Client: My target is a DUF6429 domain-containing protein from unclassified Parabacteroides: MKTIDEVKRDLTLILLYLNSWEEQAHVPYRRSWKGYDFDDIDKLIEQEFISGKHTSKSISFYEEGIAKAKELAKEYGIEV

The starting binder is a nanobody: EVQLVESGGGLVQAGGSLRLSCVASGITISSHRMAWYRQPPGNERDWVATIYLDKTFYADSVKGRFTVSRDNAKNTLYLQMNSLEPEDTATYYCWDRNSLIWGQGTLVTVSS

Structure prediction before any mutation:
């Protein structure tokens, strides 16, 4: 059973993915704007799902972060 | 000029093993975030595995069967594929996130 904090972090990664864009066609390099709790962003960076400097307005997805976001979206009943 | 060249593909029976190689030239890949992707016939390119420094990550479909590794002295990325299934049939590509360069691909065909 997930804690509220774990759920918030899951939803943050899902939202980052849903609002993300491809930097270039056929390049697996997705970015998304920040706008979420800094503690959740920091933990997602620590988990190597996303990258981003504290001074940046956006993050980049790692491939494993995209895969995790899709897995979590399915778990939460979101079609992606 | 930066190049990634894959090799080691071929025809293999289900349950068999193959090791793919990706040789990099024009760059040193030891600190790069490198990945393997695969494109099944008629489908889009799918992520398989990533290696960055001493960390490795795998798509769920290949966990426990595939191992990504790197030989820094040879500037070469490897993908060891065990317990191969027909669903693993695809062209396998090497990807360097740091330089945004793809290799040309190597075909793996797994027969039942």
């Amino acid at each position: 059973m997930k804690t509220i904090d774990e759920v918030k972090r899951d939803l943050t990664l899902i939202l980052l993915y849903l609002n993300s864009w491809e930097e270039q066609a056929h390049v697996p390099y997705r970015r998304s704007w920040k706008g979420y709790d800094f503690d959740d962003i920091d933990k997602l960076i620590e988990q190597e799902f996303i990258s981003g400097k504290h001074t940046s307005k956006s993050i980049s997805f790692y491939e494993e972060g995209i895969a995790k976001a899709k897995e979590l979206a399915k778990e939460y009943g979101i079609e992606v | 000029e930066v190049q990634l060249v894959e090799s080691g593909g071929g025809l293999v029976q289900a349950g068999g093993s193959l090791r793919l190689s990706c040789v990099a030239s024009g760059i040193t890949i030891s600190s790069h975030r490198m990945a393997w992707y695969r494109q099944p016939p008629g489908n889009e390119r799918d992520w398989v595995a990533t290696i960055y420094l001493d960390k490795t990550f795998y798509a769920d479909s290949v966990k426990g069967r595939f191992t990504v590794s790197r030989d820094n002295a040879k500037n070469t990325l490897y993908l060891q594929m065990n317990s191969l299934e027909p669903e693993d049939t695809a062209t396998y590509y090497c990807w360097d996130r740091n330089s945004l360069i793809w290799g040309q691909g190597t075909l793996v065909t797994v027969s039942s």

How does it sit on the target?

Consultant: Every structure and outcome here comes from computation, with no measurement behind it. Numbering runs sequentially along each chain rather than by an antibody scheme.

One part of the site is acidic. Binder Arg33 in CDR1 forms salt bridges with target Glu48 and Glu64, while Lys55 in CDR2 pairs with Glu48. From the binder's framework, Trp47 lies against the target helix carrying Glu63, Glu64 and Ala67, and Tyr37 hydrogen-bonds to Glu63.

Beside that is a target loop, where Val27 and Pro28 meet binder Trp95, and His26 and Pro28 meet binder Trp102. Binder Arg97 in CDR3 rests against target Tyr29 and Tyr62 and hydrogen-bonds to the backbone of Phe61. This design is our first template, and any variant that improves on the template replaces it.

Client: Would the binder mutation Y52F help or hurt the interaction with the target?

Consultant: Neither, really, according to the prediction. Binder Tyr52 in CDR2 only grazes target Glu48, and phenylalanine does the same, so the hydroxyl seems to add little. Binder Arg33 loses its salt bridge to Glu48 at no evident cost. The template keeps Tyr52.

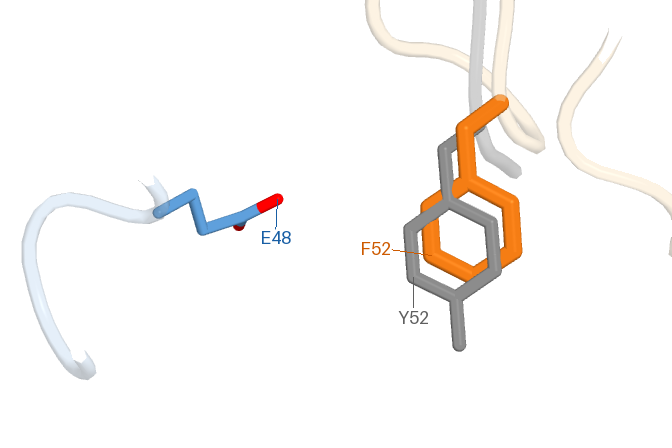
Y52F beside target Glu48, with the old side chain in gray, the new one in orange and the target in blue. Only one of the repeated predictions is pictured each time, with dashes for its possible hydrogen bonds; only those that persist from model to model count as bonds in the text.

Client: Rank M34L+R97W against the template: which binds more strongly?

Consultant: The template is predicted to bind more strongly. Binder position 34 in CDR1 has no lasting target contact with either side chain. Binder Trp97 lies against target Pro28, Tyr29 and Tyr62 but lacks arginine's hydrogen bond to the Phe61 backbone. That loss is a plausible cause, though this pair alone cannot separate the mutations.

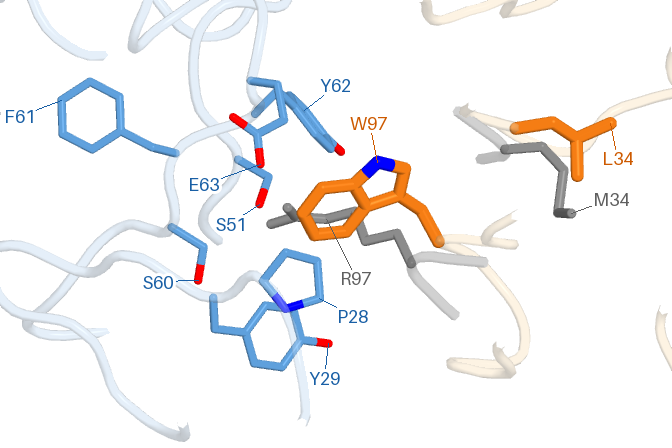
M34L+R97W, with target residues including Pro28, Tyr29, Phe61 and Tyr62.

Client: Does R97K reduce binding to the target?

Consultant: Yes, predicted binding falls sharply. The variant has no reliable placement on the target, so there are no new contacts to read. Lysine keeps the positive charge, which suggests that charge is not enough here. Arginine's flat guanidinium group can lie against aromatic rings while donating hydrogen bonds, something lysine imitates poorly.

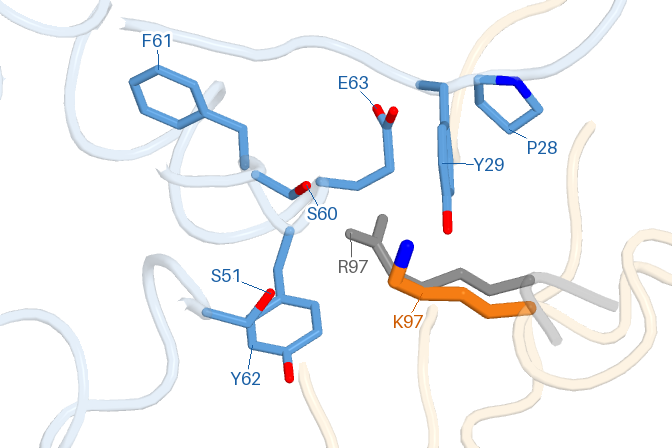
R97K, with target Tyr29, Ser60, Phe61, Tyr62 and Glu63 among the residues drawn.

Client: Would R33N be a stronger or a weaker candidate?

Consultant: Much weaker, the prediction suggests, and its position on the target is uncertain. Binder Arg33 touches target Tyr62 and pairs with Glu48 and Glu64. Asparagine is neutral and probably too short to span that acidic patch.

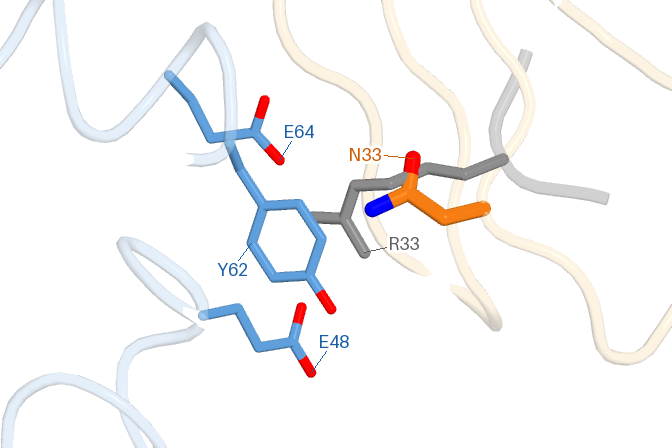
R33N, with target Glu48, Tyr62 and Glu64.

Client: Is R97W alone predicted to bind more strongly?

Consultant: No, it is predicted to bind more weakly. Tryptophan again adds contact with target Pro28 and gives up the bond to the Phe61 backbone, while binder Trp47 loses touch with target Ala67. R97W therefore hurts without M34L, and extra aromatic surface seems a poor exchange for the polar contact.

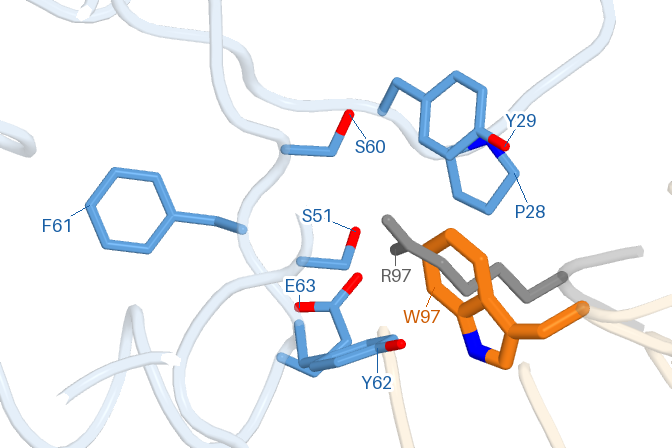
R97W, with target residues including Pro28, Tyr29, Phe61 and Tyr62.

Client: Would A35V+T50S help or hurt?

Consultant: It is predicted to help. Binder Ala35 in CDR1 makes no steady contact, whereas the larger valine reaches target Glu63. In CDR2, binder Thr50 only brushes Glu63 and Glu64, whereas serine hydrogen-bonds to Glu63. Binder Arg97 also gains a salt bridge to Glu63, although Trp95 slips off target Val27.

The gain plausibly comes from surrounding that glutamate with packing, a hydrogen bond and an opposite charge. Neither mutation can take the credit alone, and both enter the template.

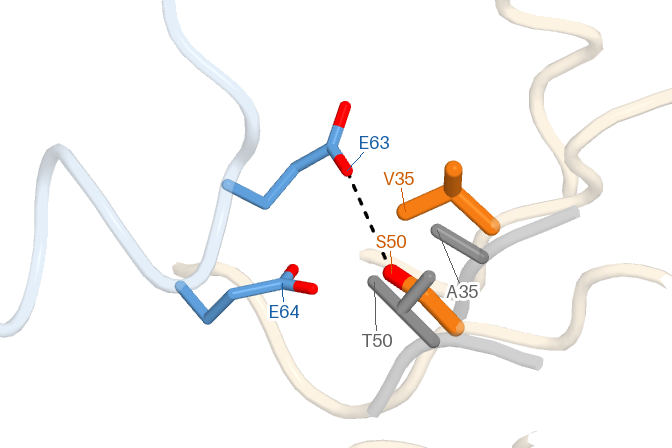
A35V+T50S, with target Glu63 and Glu64.

Client: Which binds more strongly, S50Y+F57S or this new template?

Consultant: The template, by a wide predicted margin. Binder Tyr50 loses serine's hydrogen bond to target Glu63 and only skims Glu48 and Glu64. Binder Ser57 in CDR2 keeps phenylalanine's contact with Glu64 and adds a hydrogen bond. Elsewhere, binder Arg97 loses its Glu63 salt bridge, and Trp102 its bond to the target His26 backbone. Tyrosine may be too bulky for the arrangement around Glu63, but its effect is not isolated.

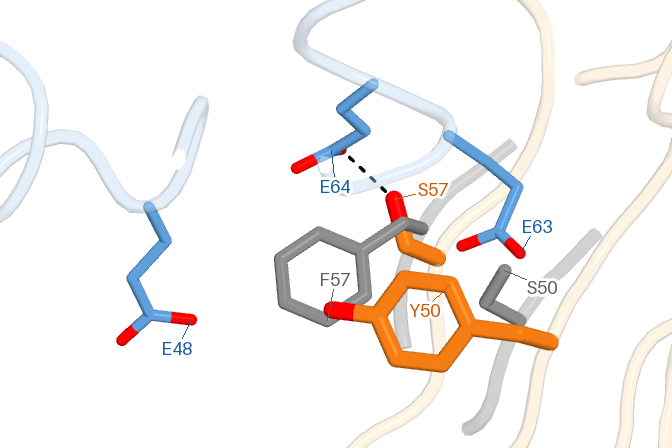
S50Y+F57S, with target Glu48, Glu63 and Glu64.

Client: Does V35Y reduce binding?

Consultant: Yes, it greatly reduces modelled binding. Binder Tyr35 still touches target Glu63 and even adds a hydrogen bond to Glu64. However, binder Arg97 loses both its Glu63 salt bridge and the hydrogen bond it makes to target Ser60 in the template. The large ring probably disturbs contacts worth more than those it creates.

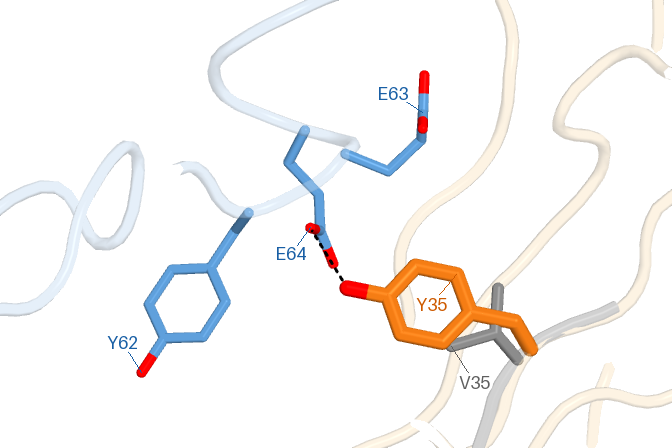
V35Y, with target Tyr62, Glu63 and Glu64.

Client: Would S50T+R97Y make a stronger or a weaker candidate?

Consultant: A far weaker one, by prediction, with no dependable binding geometry. The mutations replace binder Ser50 and Arg97, both polar partners of target Glu63. Disrupting that cluster is a reasonable explanation, but each mutation's share is unknown.

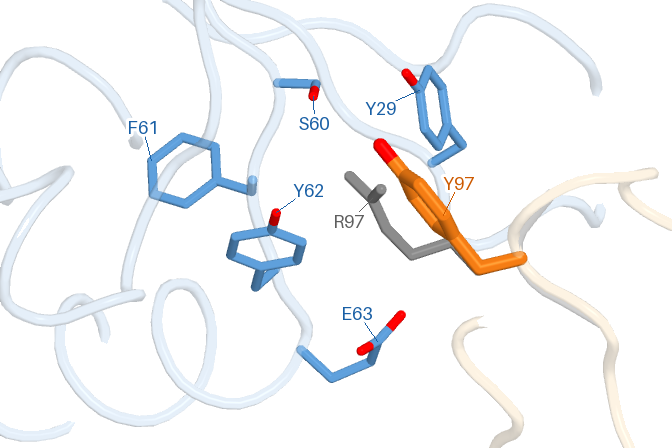
R97Y from S50T+R97Y, overlaid on the template's pose, with target Tyr29, Ser60, Phe61, Tyr62 and Glu63.

Client: Is R97I predicted to bind more strongly?

Consultant: No, its computed binding is weaker. Binder Ile97 keeps only the contact with target Tyr62, giving up Tyr29, the hydrogen bonds to Ser60 and Phe61, and the Glu63 salt bridge. Binder Val35 also loses Glu63. A short hydrocarbon side chain apparently does only a small part of arginine's job.

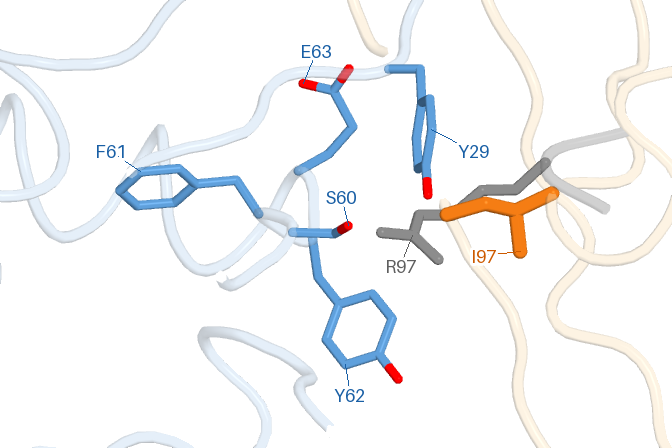
R97I, with target Tyr29, Ser60, Phe61, Tyr62 and Glu63.

Client: Would R33E help or hurt the interaction?

Consultant: It is expected to hurt badly, and no trustworthy complex emerges. In the template, binder Arg33 rests on target Tyr62 and pairs with Glu64. Glutamate would bring a negative charge to an already acidic surface, probably turning attraction into repulsion.

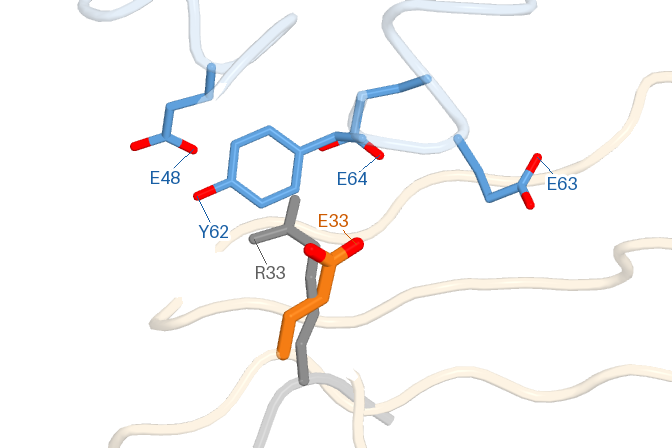
R33E, with target Glu48, Tyr62, Glu63 and Glu64.

Client: How does R33F rank against the template?

Consultant: The template is predicted to bind far more strongly. The variant cannot be placed with confidence. Phenylalanine could in principle lie against target Tyr62, but it cannot form a salt bridge with Glu64. Together with asparagine and glutamate, it suggests that binder position 33 needs both reach and positive charge.

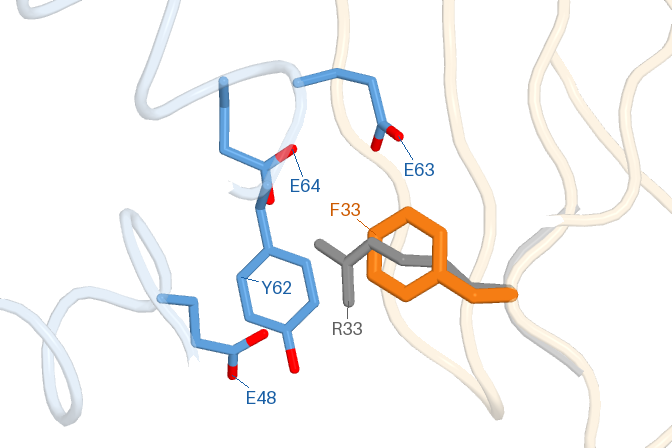
R33F, overlaid on the template's pose, with target Glu48, Tyr62, Glu63 and Glu64.

Client: Does F57V reduce binding?

Consultant: No, it increases predicted binding. Binder Val57 touches target Glu64 just as phenylalanine does, while binder Trp95 gains contact with target Val27 and Tyr29. The smaller side chain may let the nanobody settle better against that loop, though the local contacts do not explain the gain. F57V joins the template.

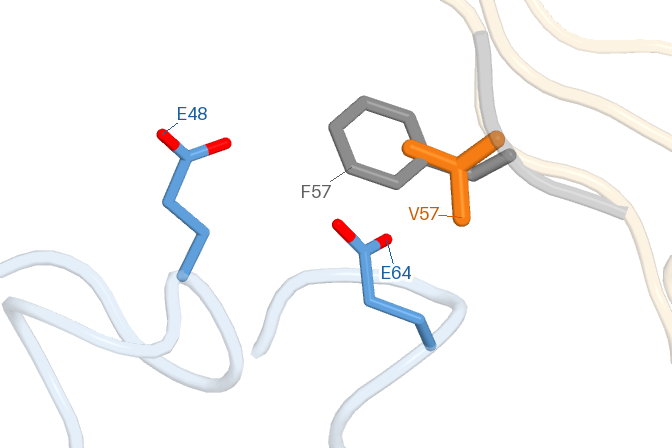
F57V, with target Glu48 and Glu64.

Client: Would S50R+L100M be a stronger or a weaker candidate?

Consultant: Much weaker, it seems from the prediction, which finds no convincing placement. In the template, binder Ser50 bonds to target Glu63, and binder Leu100 in CDR3 lies against target Gln24, Val27 and Tyr29. Arginine suits an acidic surface in charge but may not fit where serine does. The methionine could also contribute.

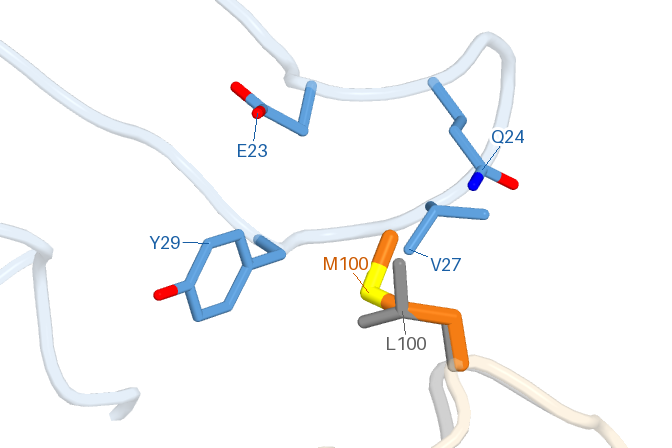
L100M from S50R+L100M, overlaid on the template's pose, with target Glu23, Gln24, Val27 and Tyr29.

Client: Is R97F predicted to bind more strongly?

Consultant: No, weaker binding is predicted. Binder Phe97 preserves the contacts with target Tyr29 and Tyr62 but loses the polar links to Ser60, Phe61 and Glu63. Because the packing survives, this points fairly directly to the value of arginine's hydrogen bonds and salt bridge.

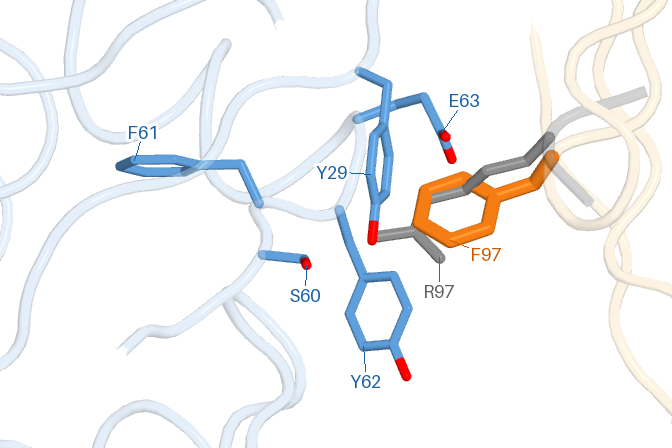
R97F, with target Tyr29, Ser60, Phe61, Tyr62 and Glu63.

Client: Would L100H help or hurt?

Consultant: It helps, by the prediction. Binder His100 keeps leucine's contacts with target Val27 and Tyr29 and drops the one with Gln24. A flat, partly polar ring may suit the surface beside Tyr29, but the contacts alone do not account for the improvement. L100H is carried into the template.

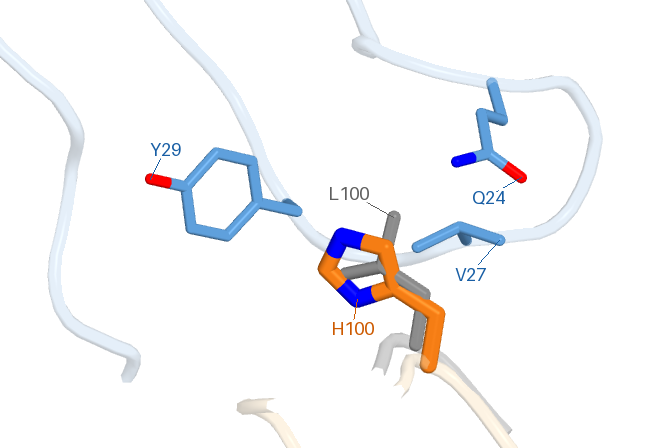
L100H, with target Gln24, Val27 and Tyr29.

Client: Rank H100M against the template: which binds more strongly?

Consultant: The template has the stronger modelled binding, so His100 stays. Binder Met100 touches the same target residues, Val27 and Tyr29, leaving the cause unclear. Since histidine outranks both leucine and methionine, this spot may prefer a compact ring to a nonpolar chain.

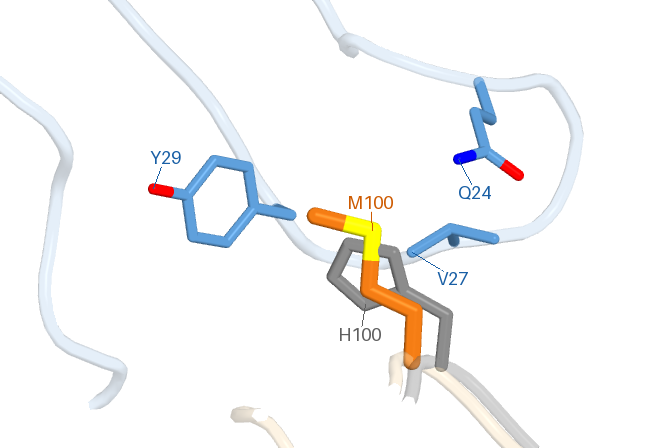
H100M, with target Gln24, Val27 and Tyr29.

Client: Which design is best overall?

Consultant: The one carrying A35V+T50S+F57V+L100H. It is predicted to bind far better than the starting design, and its interface is modelled with confidence. Its sequence is: EVQLVESGGGLVQAGGSLRLSCVASGITISSHRMVWYRQPPGNERDWVASIYLDKTVYADSVKGRFTVSRDNAKNTLYLQMNSLEPEDTATYYCWDRNSHIWGQGTLVTVSS

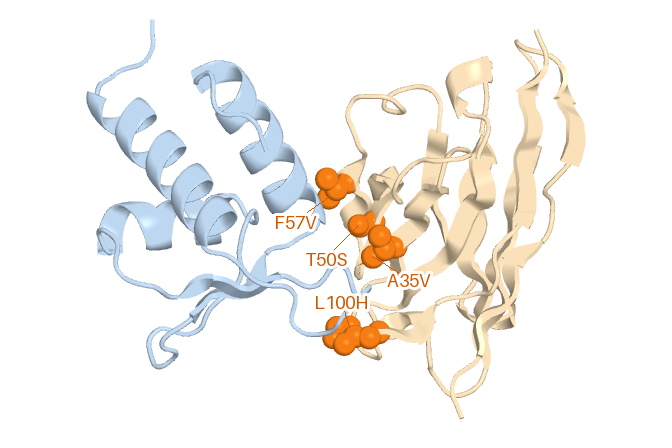
The whole final complex, with the target in pale blue, the binder in pale orange and the A35V+T50S+F57V+L100H side chains as orange spheres.

Client: What does this target want from a binder?

Consultant: The predictions favor arginine at binder positions 33 and 97, where every replacement fares worse. In the final design, Arg33 pairs with target Glu63 and Glu64 and rests on Tyr62. Binder Arg97 combines packing against target Tyr29 and Tyr62 with polar links to Ser60, Phe61 and Glu63.

Facing the acidic helix, they favor small binder side chains: Val35 and Ser50 together at target Glu63, and Val57 at Glu64. Against the target loop from His26 to Tyr29, they favor histidine at binder position 100. Binder Tyr37, Trp95 and Trp102 also cover that loop, Trp47 covers the helix and Lys55 pairs with target Glu48, though no variant tests these.

The predictions argue against trading either arginine for hydrophobic packing, reversing the charge at binder position 33, or treating lysine as a substitute at 97. They also disfavor a bulky side chain at 35 and probably at 50, where the evidence comes only from paired mutations. A new hydrogen bond is unlikely to pay if it comes at the expense of the network around target Glu63.